# Mutating a nanobody against a bacterial DUF86 domain-containing protein

Target, the DUF86 domain-containing protein: MAIDNITRLHHMIDAAKEAIAFANGKCREDLESDRLLLLALVKDLEIIGEAASKLTPEIRACYPQLPWIDIITMRNRLVHEYFGIDESIVWDTVTKDLHPLIEELEIILQHETVNAN

Starting nanobody, numbered sequentially along its chain: QVQLQESGGGLVQPGSSLRLSCAASGFDFEYFAMAWVRQAPGKGPEWVSSITADGDKTWYATSVKGRFSISRDNPSKTLYLQMNSLRPEDSAVYYCARGLIFAGALSIAYRGQGTQVTVSS

Predicted complex (target, then binder):
């Protein structure tokens, strides 16, 4: 269980870093014209949410500084059943929200690695 | 280590103004949303105001809207709350807190020690 939590934290960090890299040098309007970019960003965000959902409830309770429920359920805000992908939320999440998320996840990962040893 | 230090509180008369400051350290301040929360004696914490990391959006509780103004200076890692037209019901300990926004959701954590604001005639 602790090793699975560490693996999931790494998955979240890796997907977040990949999304930032994919968006580097792009602008908001590129999401309208570059379908491959849009889908790649959405996929990385979904990986973050899925990995967060696989963390134990105990680890999520230990780190209430993160909005775990909102991270886990973010797909419902990114993709509308009848209106498709919300490109503005995807763009804002990748360009504004992922850096502070990574900063906090790395602190959590360091704490959990020390505790597992 | 996230550290937040509030200052600028005091005892003032109704109708006065105060400016609170919060010095932040131990994290990349410019990437995080920030908030002010207050707690009056015998009451639970009450959210007062929030601001985005780059300062482009602000929010206020209905009880303070139009009287209080939140701002930040990212180079100096400082959060501010300008409080005008103070009322006795504004008396509380004021805390600054770090926010994290993810996909439109705000989470608030890591408050400082607080600064006392007392408004009395």

All structures and binding effects described here are computed predictions, not experimental measurements.

## F27L and Y31W

What happens when the nanobody's CDR1 takes F27L and Y31W?

The candidate comes out about level with the start, which remains the best design so far. W31 lies against target H99 and P100 as the tyrosine does, and position 27 only grazes target E103 either way. Either large ring seems acceptable at 31.

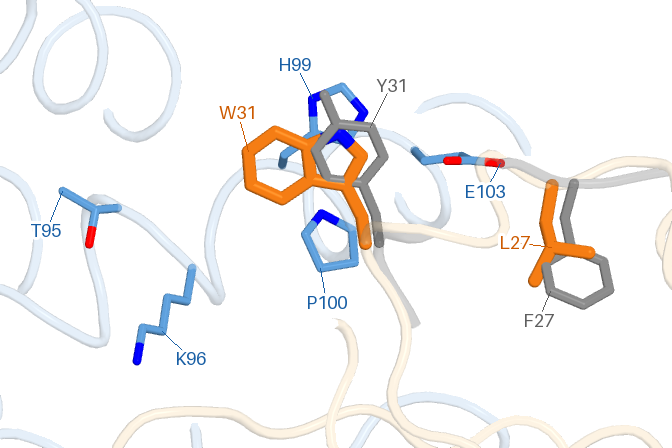
Y31W and F27L near target H99, P100 and E103, with old side chains gray, new ones orange and target residues blue. Each close-up shows one of several predicted models, with close polar atoms joined by dashes; a bond that most other predictions lack is treated as absent in the text.

## D28K and F102H

How does D28K in CDR1 fare with F102H in CDR3?

The pair is expected to hurt and is dropped. D28 hydrogen-bonds to target H99, and F102 nestles among target I71, M74, T93 and L101. The mutant has no reliable pose, but polar histidine plausibly suits that largely hydrophobic patch poorly. The lysine's effect cannot be separated.

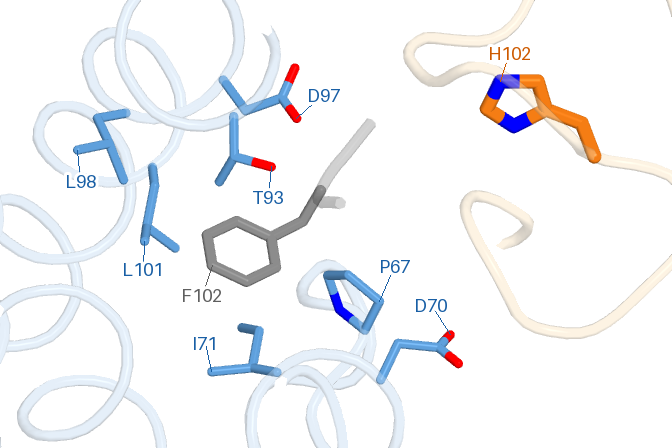
F102H overlaid on the earlier pose, near target I71, T93 and L101.

## A105G and S107V

What do A105G and S107V do in CDR3?

This candidate comes out ahead in the prediction and becomes the best design so far. Serine's hydrogen bond to the target's Q65 backbone gives way to valine packing against Q65 and P67, while G105 largely gives up alanine's contact with target D70. Elsewhere, F102 gains target D97 and L98, although D56 loses its salt bridge to target K96. A nonpolar neighbor may suit the proline, and glycine may let the loop settle, but neither mutation is tested alone.

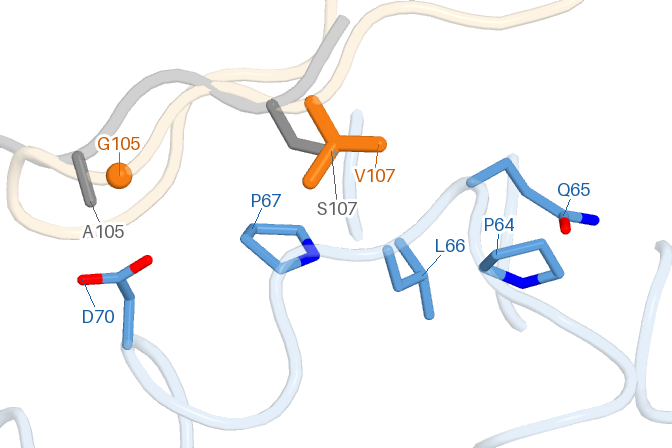
S107V and A105G beside target Q65, P67 and D70.

## Y110W

How does a larger ring, Y110W, compare in CDR3?

It is far inferior by the score. Y110 packs against and hydrogen-bonds to target Q65 and E104; with tryptophan, the nanobody cannot be placed confidently. The bulkier ring lacks tyrosine's hydroxyl and probably cannot reproduce those bonds.

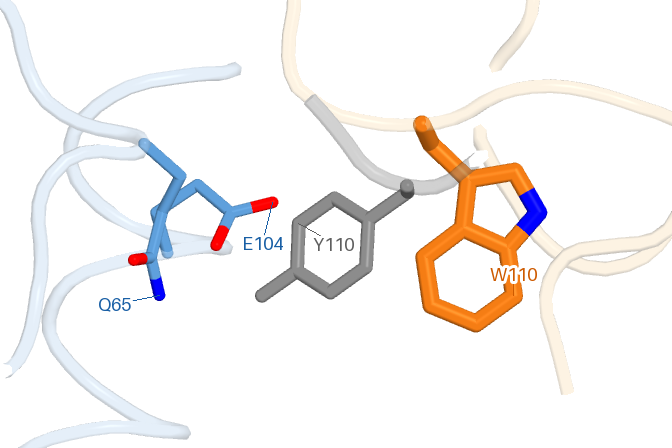
Y110W beside target Q65 and E104.

## Y31D and F32Y

What if neighboring CDR1 rings change through Y31D and F32Y?

The candidate falls far behind, with no dependable pose. Y31 and F32 together cover target H99, P100 and E103. Aspartate removes a ring and adds charge near an acidic helix, a likely cost, though the added hydroxyl at 32 could also interfere.

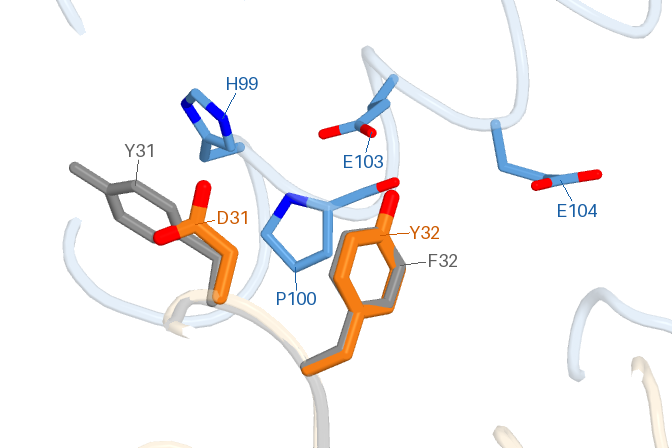
Y31D and F32Y overlaid on the earlier pose, near target H99, P100 and E103.

## V107I and A109S

Where do V107I and A109S in CDR3 leave the design?

They are expected to hurt badly. V107 and A109 both rest on target Q65, with valine also meeting P67, and the mutant's placement is uncertain. Isoleucine may crowd this spot, or serine may bring a hydroxyl with no partner.

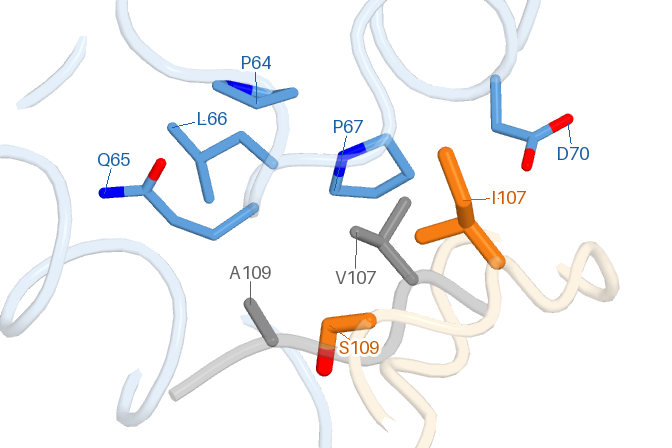
V107I and A109S near target Q65 and P67.

## F32R and I101L

What follows from F32R in CDR1 with I101L in CDR3?

The prediction puts this candidate far behind and leaves its pose unresolved. F32 sits against target P100 and E103, whereas I101 only brushes target D97. Losing the ring is the likelier cause, even though arginine complements the nearby acids in charge.

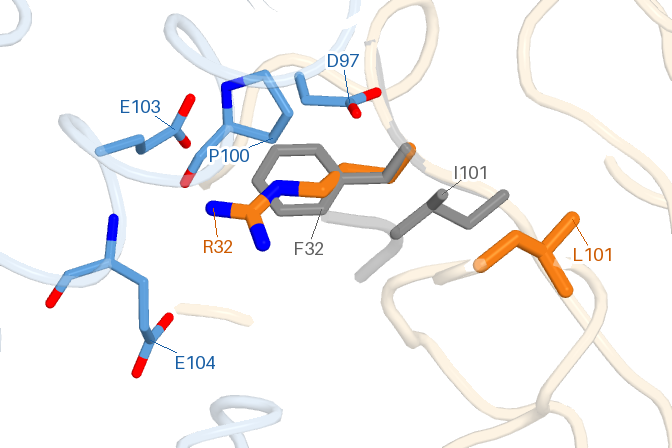
F32R and I101L overlaid on the earlier pose, near target D97, P100 and E103.

## F102W

What does F102W alone do in CDR3?

It is expected to hurt greatly. F102 fits among target I71, M74, T93, D97, L98 and L101, and no convincing complex emerges with tryptophan. Since both side chains are aromatic and hydrophobic, size or shape is the probable problem in this pocket between helices.

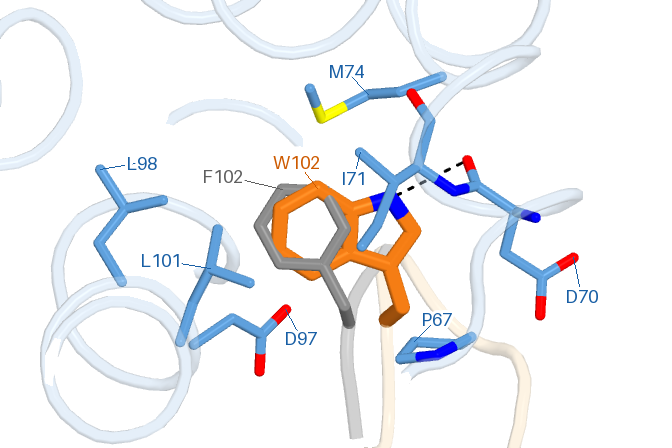
F102W among target I71, M74, L98 and L101.

## G26R

Does adding a positive charge to CDR1 with G26R matter?

The score is essentially unchanged, so glycine stays. Both residues merely skim target E103, and arginine forms no salt bridge. A103 picks up contact with target M74, without evident benefit.

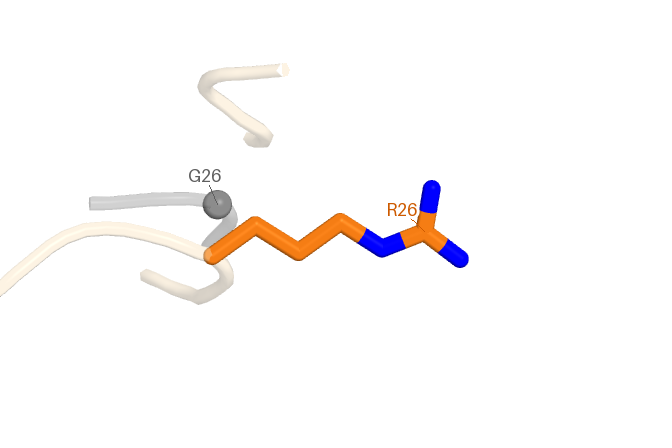
G26R, with no target residue close enough to be drawn.

## L100M and I101E

How do L100M and I101E fare in CDR3?

They roughly tie with the best design so far and are not kept. M100 retains leucine's contacts with target L66, P67, P100 and E104 and adds L101, suggesting that a flexible hydrophobic chain can substitute. Binder position 101 hardly meets target D97 either way, which may be why an acid is tolerated.

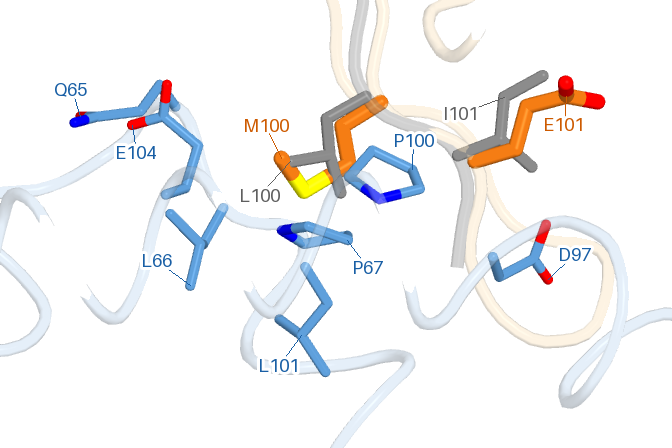
L100M and I101E near target L66, P67, D97 and P100.

## F27Y and F32V

What comes of pairing F27Y with F32V in CDR1?

The result is far inferior by the score, and its contacts cannot be read reliably. F27 is peripheral, while F32 covers target P100 and E103. Valine probably cannot span that surface, although F27Y may share the blame.

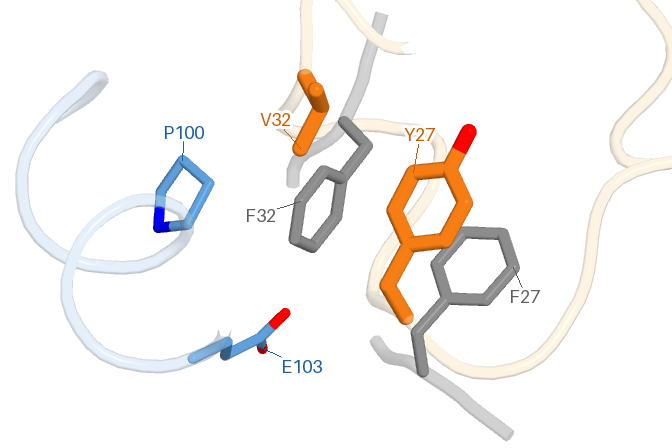
F32V and F27Y near target P100 and E103.

## L100Q and F102W

What if F102W is combined with L100Q?

The candidate comes out far behind, without a trustworthy pose. F102W is already damaging alone, so glutamine's share is unknown. It puts a polar amide where leucine meets target L66, P67 and P100, plausibly a second mismatch.

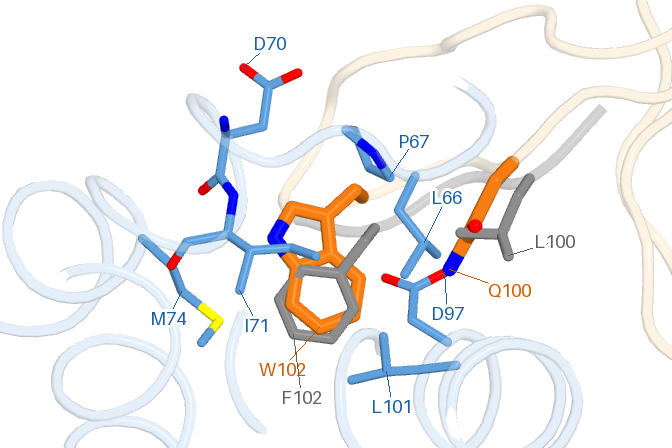
F102W and L100Q near target L66, P67, I71 and M74.

## I101S and V107T

How does CDR3 respond to the hydroxyls of I101S and V107T?

A large loss is predicted, and the complex becomes uncertain. Threonine keeps valine's shape but adds polarity against target Q65 and P67, which may spoil the packing. I101 scarcely reaches the target, though it could support the loop itself.

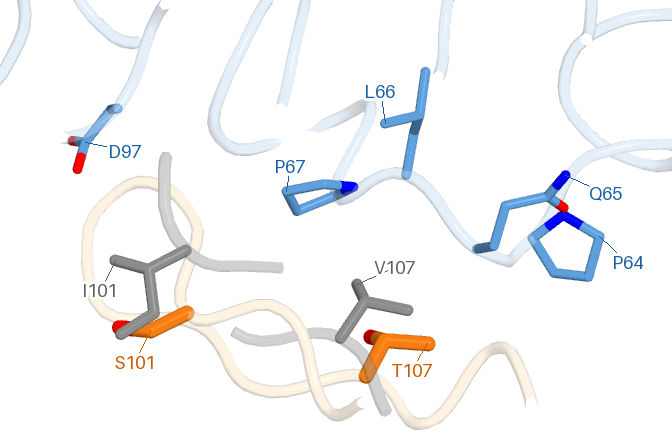
V107T and I101S overlaid on the earlier pose, near target Q65, P67 and D97.

## D28N

What does trading an acid for an amide, D28N, do in CDR1?

It is expected to help, and it joins A105G and S107V in the best design so far. D28 holds a negative charge close to target E103. Asparagine keeps the backbone hydrogen bond to E103 and adds another bond to it, while giving up contact with target H99. Replacing repulsion with a hydrogen bond likely explains the gain.

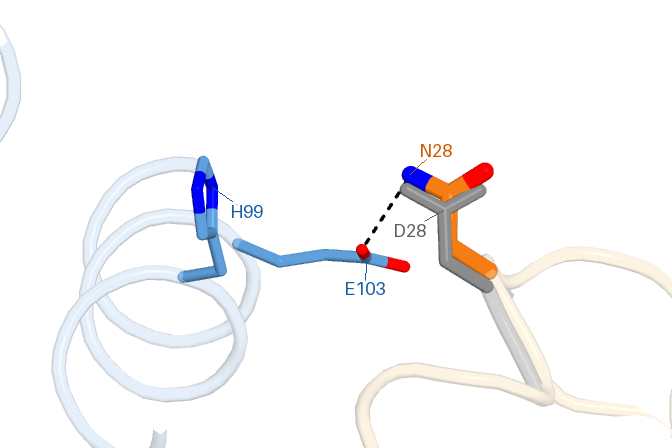
D28N beside target H99 and E103.

## F27Q and Y110I

What is the effect of F27Q in CDR1 with Y110I in CDR3?

This pair is far inferior by the score and yields no credible pose. Isoleucine's side chain cannot make tyrosine's hydrogen bonds to target Q65 and E104. That reading agrees with Y110W, though losing the ring at 27 could also matter.

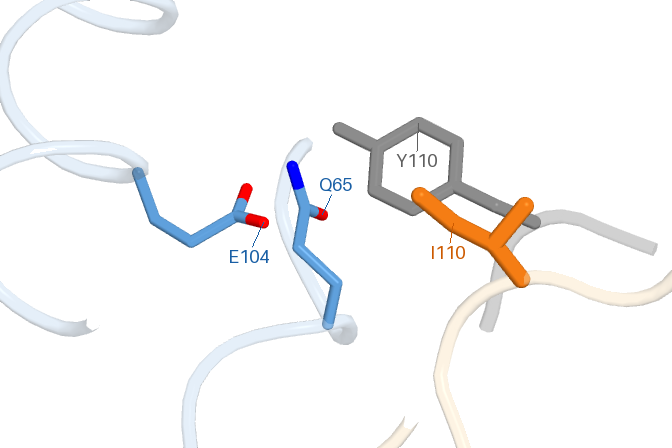
Y110I beside target Q65 and E104.

## F27P and R98Y

How do F27P in CDR1 and R98Y in CDR3 turn out?

They land far behind, with the nanobody's position in doubt. Tyrosine cannot replace R98's salt bridge to target E104, and proline may distort the backbone beside N28, which bonds to target E103. Either could account for the loss.

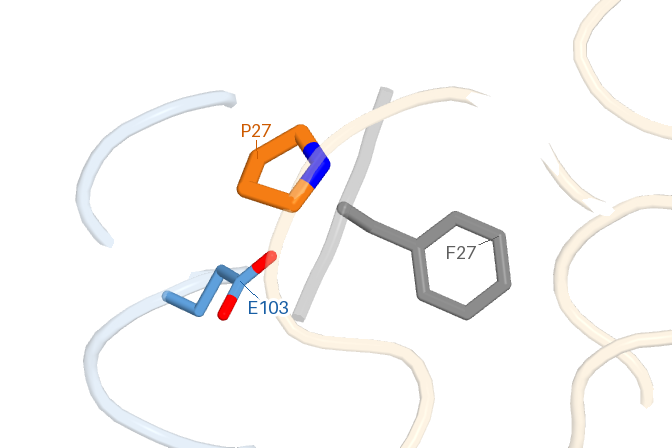
F27P overlaid on the earlier pose, near target E103.

## T52Y and L100I

What happens with T52Y in CDR2 and L100I in CDR3?

Together they are expected to hurt severely. Unlike threonine, Y52 reaches target K96 and hydrogen-bonds to D97, and binder D54 gains a salt bridge to K96. However, I100 loses leucine's contacts with target L66 and P100, and Y110 loses its hydrogen bond to target E104. Isoleucine branches nearer the backbone and may disturb central packing more than the new contacts can repay.

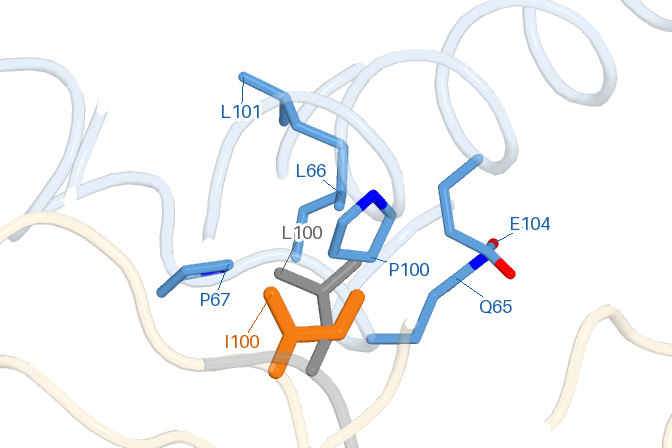
L100I among target L66, P67, P100 and E104.

## N28T and A53G

What results from N28T in CDR1 with A53G in CDR2?

The candidate is far superior by the score, and both mutations are kept. T28 preserves asparagine's hydrogen bonding to target E103, with less packing. Position 53 makes no steady target contact before or after, but neighboring D54 gains a salt bridge to target K96, perhaps because glycine frees the loop. That bridge also appears with T52Y and L100I, so the contacts do not fully explain the gain, and neither mutation can take sole credit.

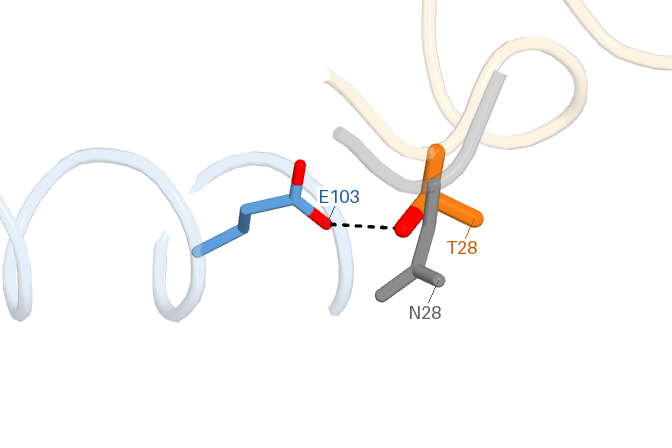
N28T beside target E103.

## N28T, A53G, A105G and S107V together

The best design overall carries these mutations and comes out far ahead of the start, with a confidently predicted interface: QVQLQESGGGLVQPGSSLRLSCAASGFTFEYFAMAWVRQAPGKGPEWVSSITGDGDKTWYATSVKGRFSISRDNPSKTLYLQMNSLRPEDSAVYYCARGLIFAGGLVIAYRGQGTQVTVSS

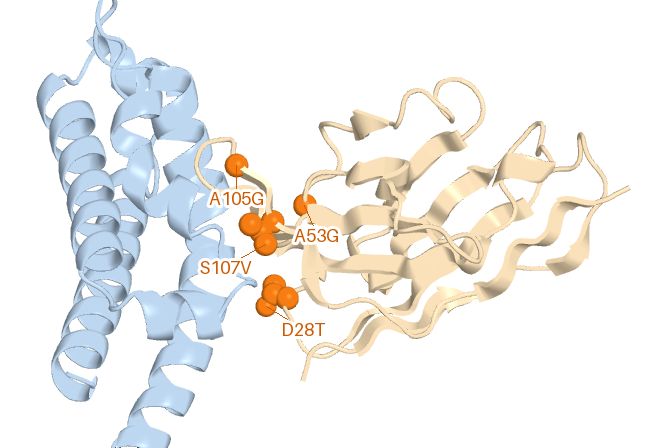
The final complex, with the target pale blue, the binder pale orange and side chains that differ from the start as orange spheres.

Against this target, the predictions favor a closely fitted hydrophobic center in CDR3. That means phenylalanine at 102 for the pocket lined by target I71, M74, L98 and L101, leucine or perhaps methionine at 100, and valine at 107 against target P67, alongside glycine at 105. Polar anchors surround this center: the A103 backbone bonds to target R77 and D97, R98 pairs with target E104, and Y110 bonds to target Q65 and E104.

In CDR1, they favor rings at 31 and 32 over target P100, and a neutral hydrogen-bonding residue at 28 facing target E103. In CDR2, the favored design has glycine at 53, with D54 and D56 both pairing with target K96.

The predictions argue most clearly against tryptophan at binder positions 102 and 110 and against aspartate at 28. Less directly, paired mutations caution against replacing F32 or R98, making the hydrophobic center more polar, or using isoleucine at 100 or 107.